# Interface mutations in a nanobody against an eL8/eL30/eS12/Gadd45 domain protein

The target was a ribosomal protein eL8/eL30/eS12/Gadd45 domain-containing protein from Selenomonadaceae.

Target sequence, possibly a single domain: MDARMESRIENLLSMAARARRIVSGAFMAEETLRKGRGKYLLLAADAAEETKRKFLDMAERDRVPHVELMTTERLGRCLGKEYRAVAVLIDSGFAERLGAYLHEISTGVD

Starting nanobody, numbered sequentially: EVQLVESGGGVVQPGGSLRLSCVASRINIAFSSNAWYRQTPGNQRDWLATIRIIGSPLYADSVKGRFTVSRDNAKNTVYLQMNSLRPEDTALYYCRDNALGYWGQGTLVTVSS

Structure prediction before any mutation:
């Protein structure tokens, strides 16, 4: 993923955090997904395997879009935390924008 | 536009095997996990298997040990190897890109005795 697109995604997540449209941490993320409020699941690429398997299983069963990207350190920083393995967007607008950025990366356009 | 095209479906006897392919275009599958689902008439699409970017694949209990998901990033293709097929595996099979939430058109698998 090129640095420009990484920066755009990081900015998007920071904005979601300031707007209180993203939850993070295992407890809040699990509660959010179980209640059907999750719009997009983010997992840090270096998160523990057990954590990834748990949240991926939950997302797949409810067909929630998801991506593994960033380190726990970088994801945490985007959200005003030190380290975060998991975060869940709870707003459709932010989720759609994230999808659009990931689409640009996948096509190599922009 | 992004396209996912499934193929490899067909009619097979119980106990037989099929290999499904999902060829992606205008999306690089290396950046996303990909999943296989199936659907019978009147029901929602049921999750079967997920191939992750890194790490072991995930499987639903109903197919664990019988189905194997894999991918070839150079061909931008995801596969589902289905062994020991049963009549209840008869369904329309879809692949999905999990990052963007896109679906293929489906490929029909019929397991008939």

All structures and outcomes described here were computed, and none was tested experimentally.

## 1. S33->T

Carrying S33->T, the binder was predicted to bind worse than the starting design, which remained the current lead. In CDR1, serine and threonine alike only grazed target H66. Elsewhere, binder R52 gained a salt bridge with target E68, but framework Y37 lost its packing and Q44 its hydrogen bond with target R63. The added methyl group may have shifted the binder away from that loop residue.

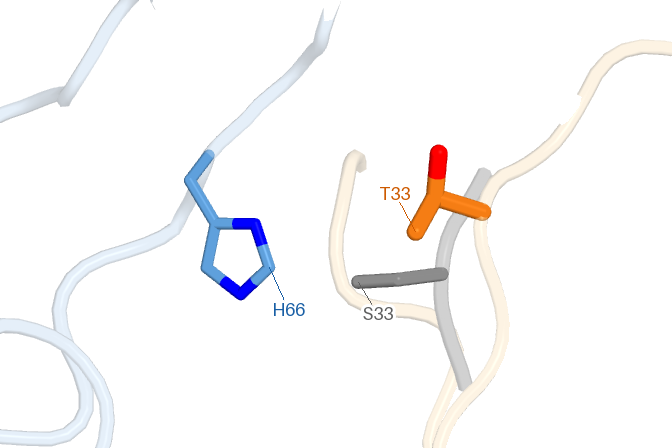
S33->T beside target H66, with the old side chain in gray, the new one in orange and target residues in blue. These views use one predicted model apiece and draw its polar contacts as dashes; the text follows the consensus of the predictions, so the two can differ.

## 2. R96->G

After R96->G, the binder showed a large predicted loss in affinity relative to the current lead, and no reliable binding mode emerged. The CDR3 arginine had packed against target R63 and hydrogen-bonded to its backbone. Glycine has no side chain to do either, and its flexibility may also have loosened the base of the loop.

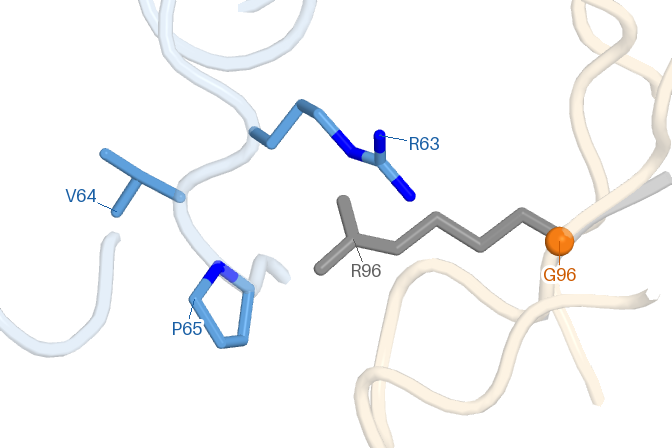
R96->G with target R63, V64 and P65.

## 3. F31->L and N98->D

After F31->L and N98->D, the binder was expected to bind far more loosely, and it could not be placed with confidence. F31 in CDR1 had only brushed target S106, whereas N98 in CDR3 had hydrogen-bonded to target E60 and H66. Aspartate would replace a hydrogen-bond donor with a negative charge beside E60. Repulsion was therefore plausible, although the two mutations were not tested separately.

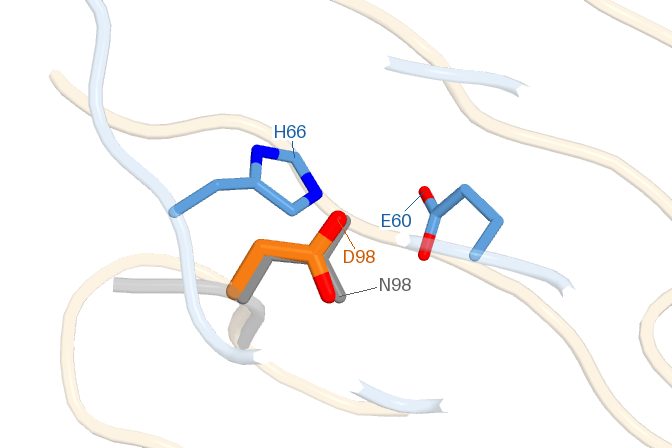
N98->D laid onto the earlier design's pose, with target E60 and H66.

## 4. I53->V and L58->V

The modelled grip of the variant with I53->V and L58->V loosened sharply, leaving its position on the target uncertain. Both mutations shortened CDR2 side chains. Binder I53 had made no persistent contact, but L58 had rested against R53 and L56 in a target helix. Valine may have been too short to reach them, though an effect of I53->V on the loop's shape could not be excluded.

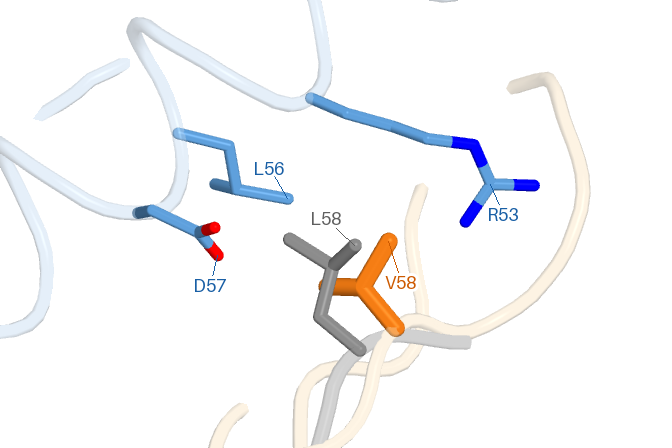
L58->V with target R53, L56 and D57.

## 5. A99->P

Carrying A99->P, the binder was predicted to bind far worse than the current lead, with no dependable model of the complex. The backbone of this CDR3 alanine had hydrogen-bonded to Y40 in a target strand. Proline lacks an amide hydrogen and restricts the backbone, so it may have disrupted that bond or the neighbouring pairing of binder N98 with target H66.

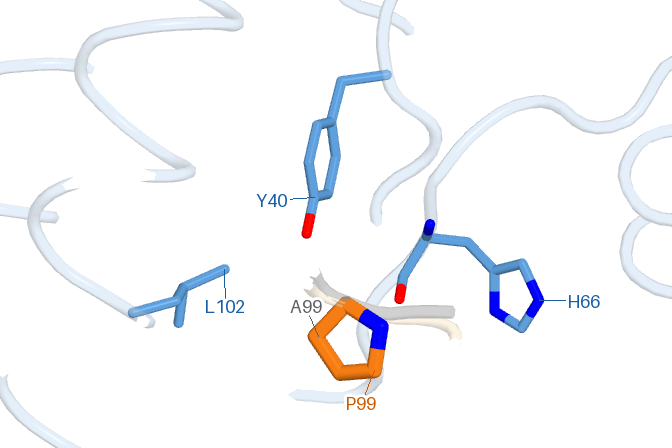
A99->P with target Y40, H66 and L102.

## 6. N28->Y

After N28->Y, the binder showed parity in predicted affinity with the current lead, which was retained. The CDR1 asparagine had made only glancing contact with target S106, near the end of a helix. With tyrosine, the two backbones formed a hydrogen bond, but this peripheral contact apparently added little by itself.

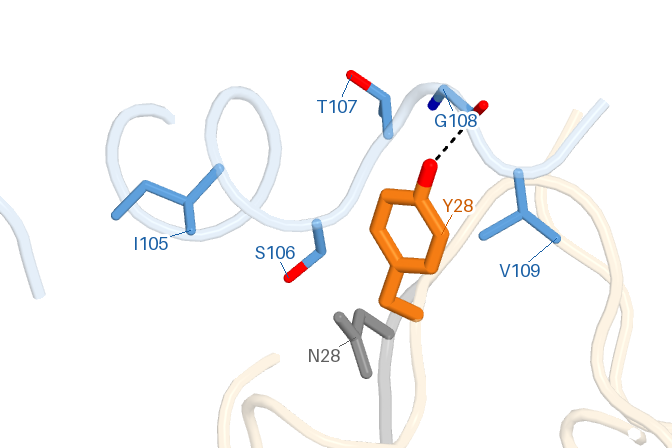
N28->Y with target I105, S106, T107, G108 and V109.

## 7. N28->Y and A99->M

After N28->Y and A99->M, the binder was expected to bind more tightly, and both mutations were carried forward in the new lead. M99 preserved the backbone hydrogen bond to target Y40 and added packing against target V67 and L102, a hydrophobic patch suited to a long, flexible side chain. Binder Y28 bonded to the target S106 backbone and lay against T107, while binder F31 settled onto S106. Since N28->Y alone had been neutral, methionine probably supplied the gain, perhaps with help from the tyrosine.

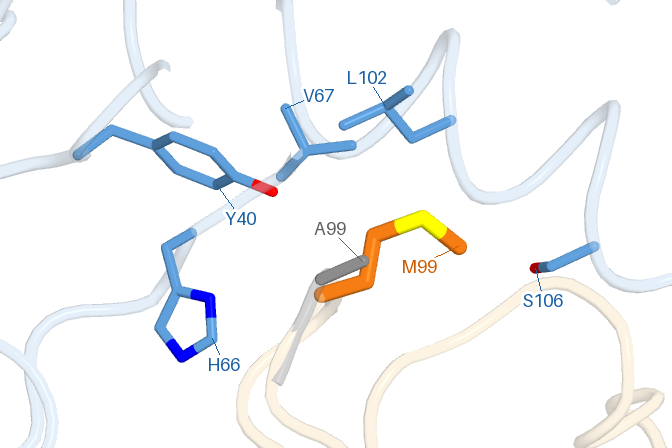
A99->M with target Y40, H66, V67, L102 and S106.

## 8. F31->Y and T50->R

The modelled grip of the variant with F31->Y and T50->R loosened greatly, and no credible placement was found. Binder F31 had packed against target S106, and T50 in CDR2 had both touched and hydrogen-bonded to target E60. Arginine offered a complementary charge but much more bulk, while tyrosine added a hydroxyl group. Crowding near E60 was possible, but this step could not apportion the loss.

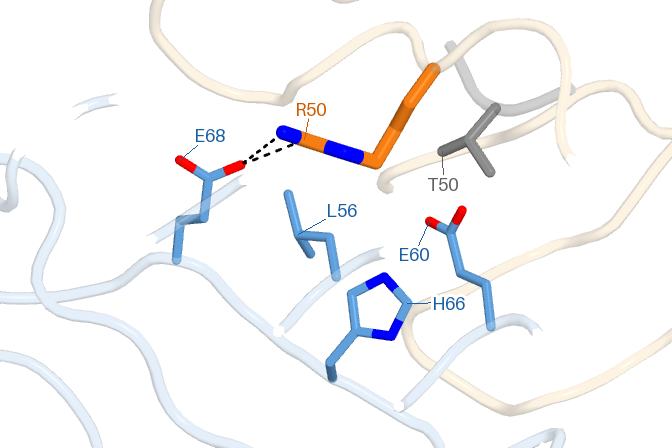
T50->R with target L56, E60, H66 and E68.

## 9. N98->K

Carrying N98->K, the binder was predicted to bind far worse than the current lead and had no well-defined position on the target. Asparagine had fitted against target H66, pairing with its backbone and hydrogen-bonding to both H66 and E60. Lysine might have complemented the glutamate's charge, but was probably too long for this space. Together with step 3, the result suggested a preference for a compact, uncharged residue.

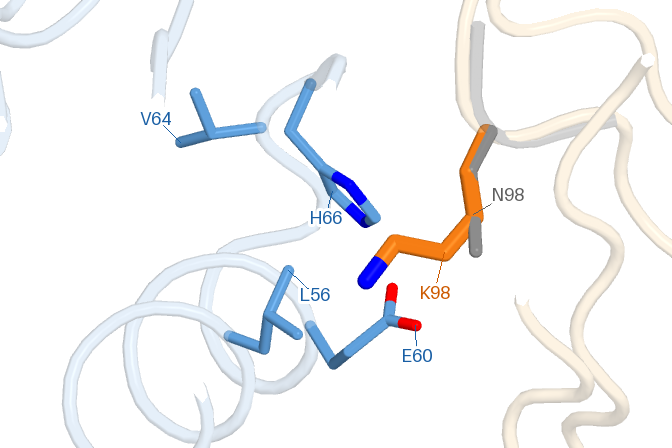
N98->K laid onto the earlier design's pose, with target L56, E60, V64 and H66.

## 10. T50->R

After T50->R alone, the binder showed a predicted loss in affinity relative to the current lead. In place of threonine's hydrogen bond, arginine formed salt bridges with target D57 and E60 and packed against L56. However, framework Y37 lost its hydrogen bond to the E60 side chain, and both Y37 and Q44 lost their packing against target R63. The new ion pairs apparently did not repay this disturbance. The decline was milder than in step 8, suggesting that F31->Y had aggravated it there.

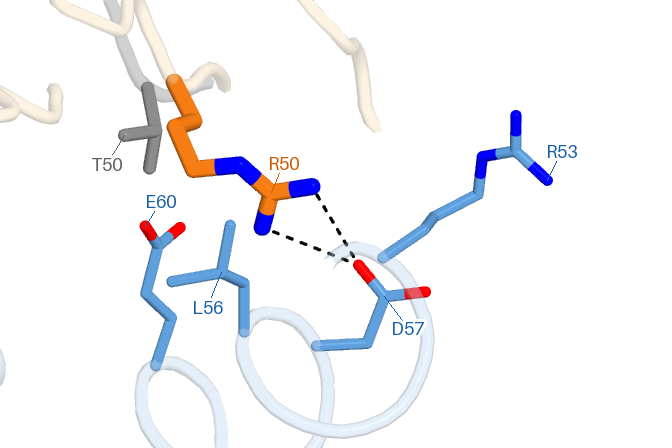
T50->R with target R53, L56, D57 and E60.

## 11. S56->T

After S56->T, the binder was expected to bind far more tightly, and this variant became the current lead. The CDR2 serine had scarcely reached target R53, whereas threonine hydrogen-bonded to it through both backbone and side chain. Threonine keeps the hydroxyl group but is more conformationally restricted, which may have held the loop in a suitable shape. The gain came despite a new approach between the positive charges of binder R52 and target K52.

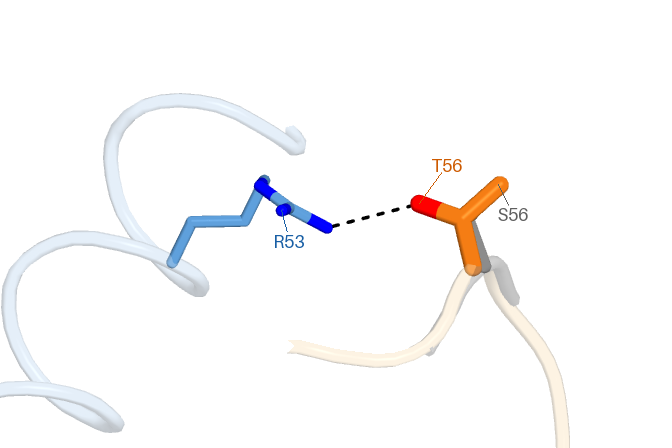
S56->T with target R53.

## 12. R52->E

The modelled grip of the R52->E variant loosened drastically, and the complex could no longer be predicted reliably. This CDR2 arginine had formed salt bridges with target E49 and E68 and packed against L56, while lying near the positively charged target K52 and R53. Glutamate might have suited those basic neighbours, but it would turn the salt bridges into repulsions. The acidic partners appeared to matter more.

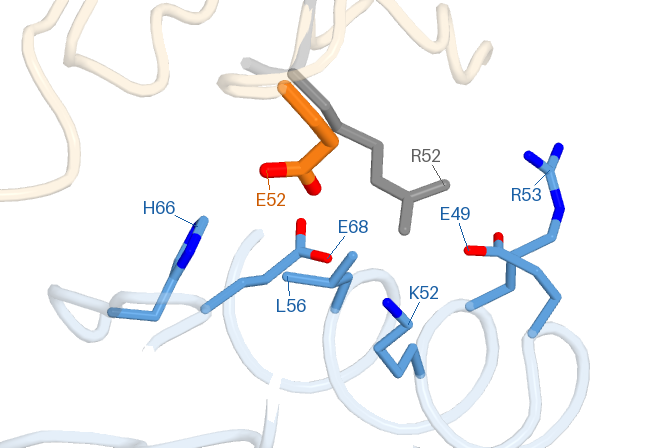
R52->E laid onto the earlier design's pose, with target E49, K52, R53, L56, H66 and E68.

## 13. N98->S

Carrying N98->S, the binder was predicted to bind better than the current lead, and the mutation was retained. Serine gave up the side-chain hydrogen bond to target H66, but kept the backbone pairing and packing with it, as well as the bond to target E60. Framework W47 gained packing against target D57 and R61. The smaller neutral residue may have let the binder sit closer to this helix, consistent with the predicted losses in the aspartate and lysine variants.

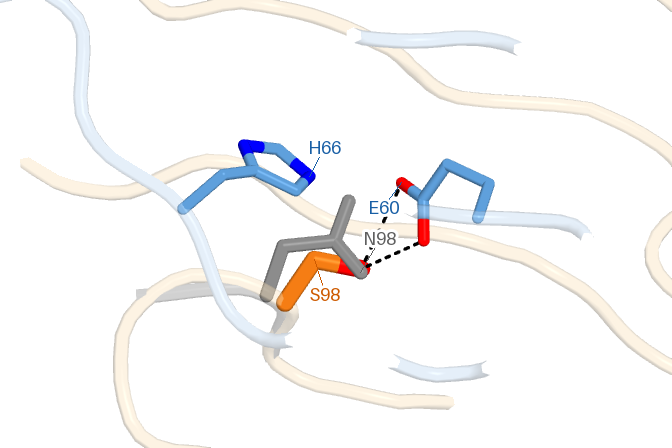
N98->S with target E60 and H66.

## 14. S33->L

After S33->L, the binder showed a predicted loss in affinity relative to the current lead. Serine had lightly touched target E60 and H66. Leucine packed against H66, but binder W47 lost its packing against target D57. As with threonine in step 1, a larger residue here seemed to cost framework contacts elsewhere.

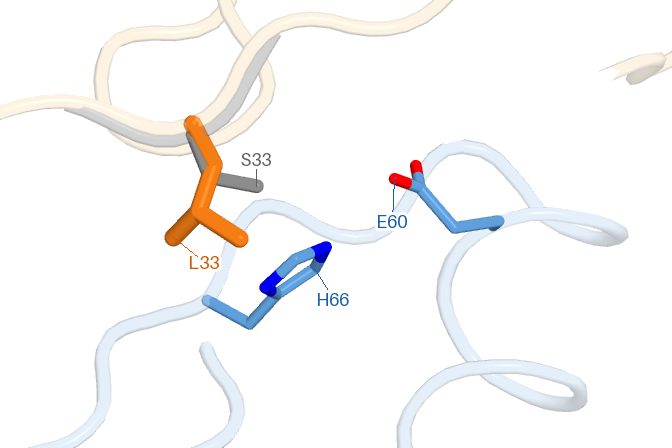
S33->L with target E60 and H66.

## 15. Y28->L

After Y28->L, the binder was expected to bind about as before, and the current lead kept its tyrosine. Leucine preserved the backbone hydrogen bond with target S106 but lost the packing against T107 and G108, while the backbone of binder R26 gained a bond to target H103. Either the ring contributed little or the new bond compensated for it.

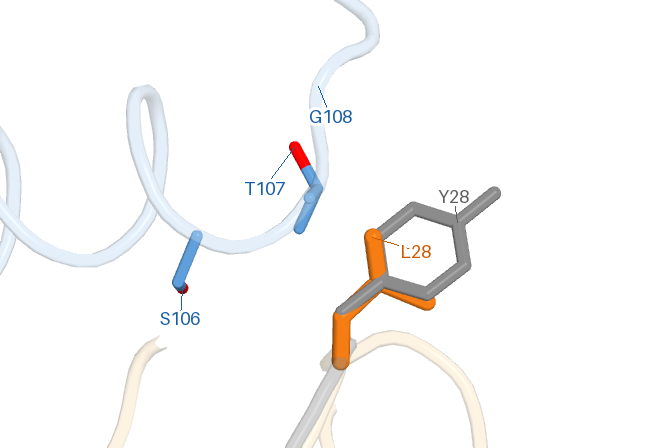
Y28->L with target S106, T107 and G108.

## 16. F31->Y

The modelled grip of the F31->Y variant neither tightened nor loosened appreciably, and the current lead was unchanged. Tyrosine maintained the ring's packing against target S106 and also reached V109, without evident benefit. This tolerance suggested that the severe loss in step 8 had depended on T50->R, although the lead had changed in the interim.

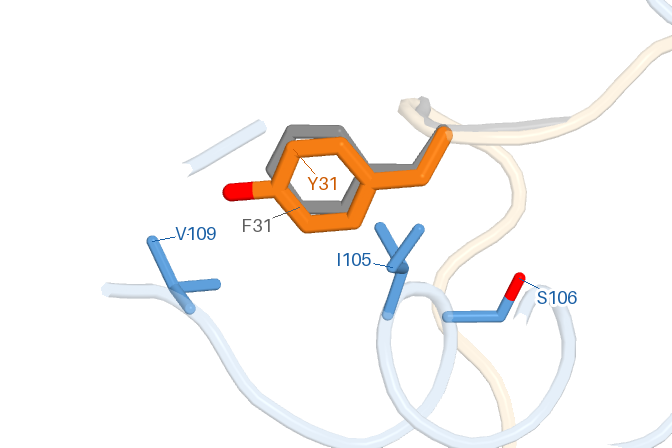
F31->Y with target I105, S106 and V109.

## The resulting design and the target's preferences

The best design combined N28->Y, S56->T, N98->S and A99->M. It was predicted to bind far better than the starting nanobody, through a confidently modelled interface.

Final sequence: EVQLVESGGGVVQPGGSLRLSCVASRIYIAFSSNAWYRQTPGNQRDWLATIRIIGTPLYADSVKGRFTVSRDNAKNTVYLQMNSLRPEDTALYYCRDSMLGYWGQGTLVTVSS

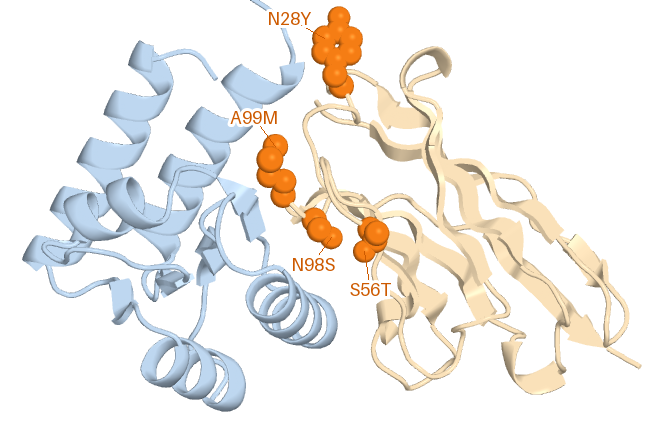
The final complex, with the target in pale blue, the binder in pale orange and side chains that differ from the start as orange spheres.

In CDR3, the predictions favored arginine at position 96 against target R63, and a small, neutral hydrogen-bond donor at 98 beside target E60 and H66. At 99 they favored a flexible hydrophobic residue that reached target V67 and L102 while keeping its backbone bond to Y40. Binder L100, never varied, extended this packing to target G99, L102 and H103.

In CDR2, they favored a compact hydroxyl-bearing residue at 50 for target E60, a positive charge at 52 for target E49 and E68, and threonine at 56 for target R53. Leucine at 58 was probably also useful. Framework Y37, Q44, R45, W47 and W103 completed the interface around target D57, E60, R61 and R63. In CDR1, positions 28 and 31 tolerated the substitutions tested singly, whereas 33 was best left as serine.

The predictions disfavored glycine at binder position 96, proline at 99, an acid at 52, and lysine or possibly aspartate at 98. They also argued against added bulk at 33 or 50, where even new contacts came at the expense of the framework's hold on the target.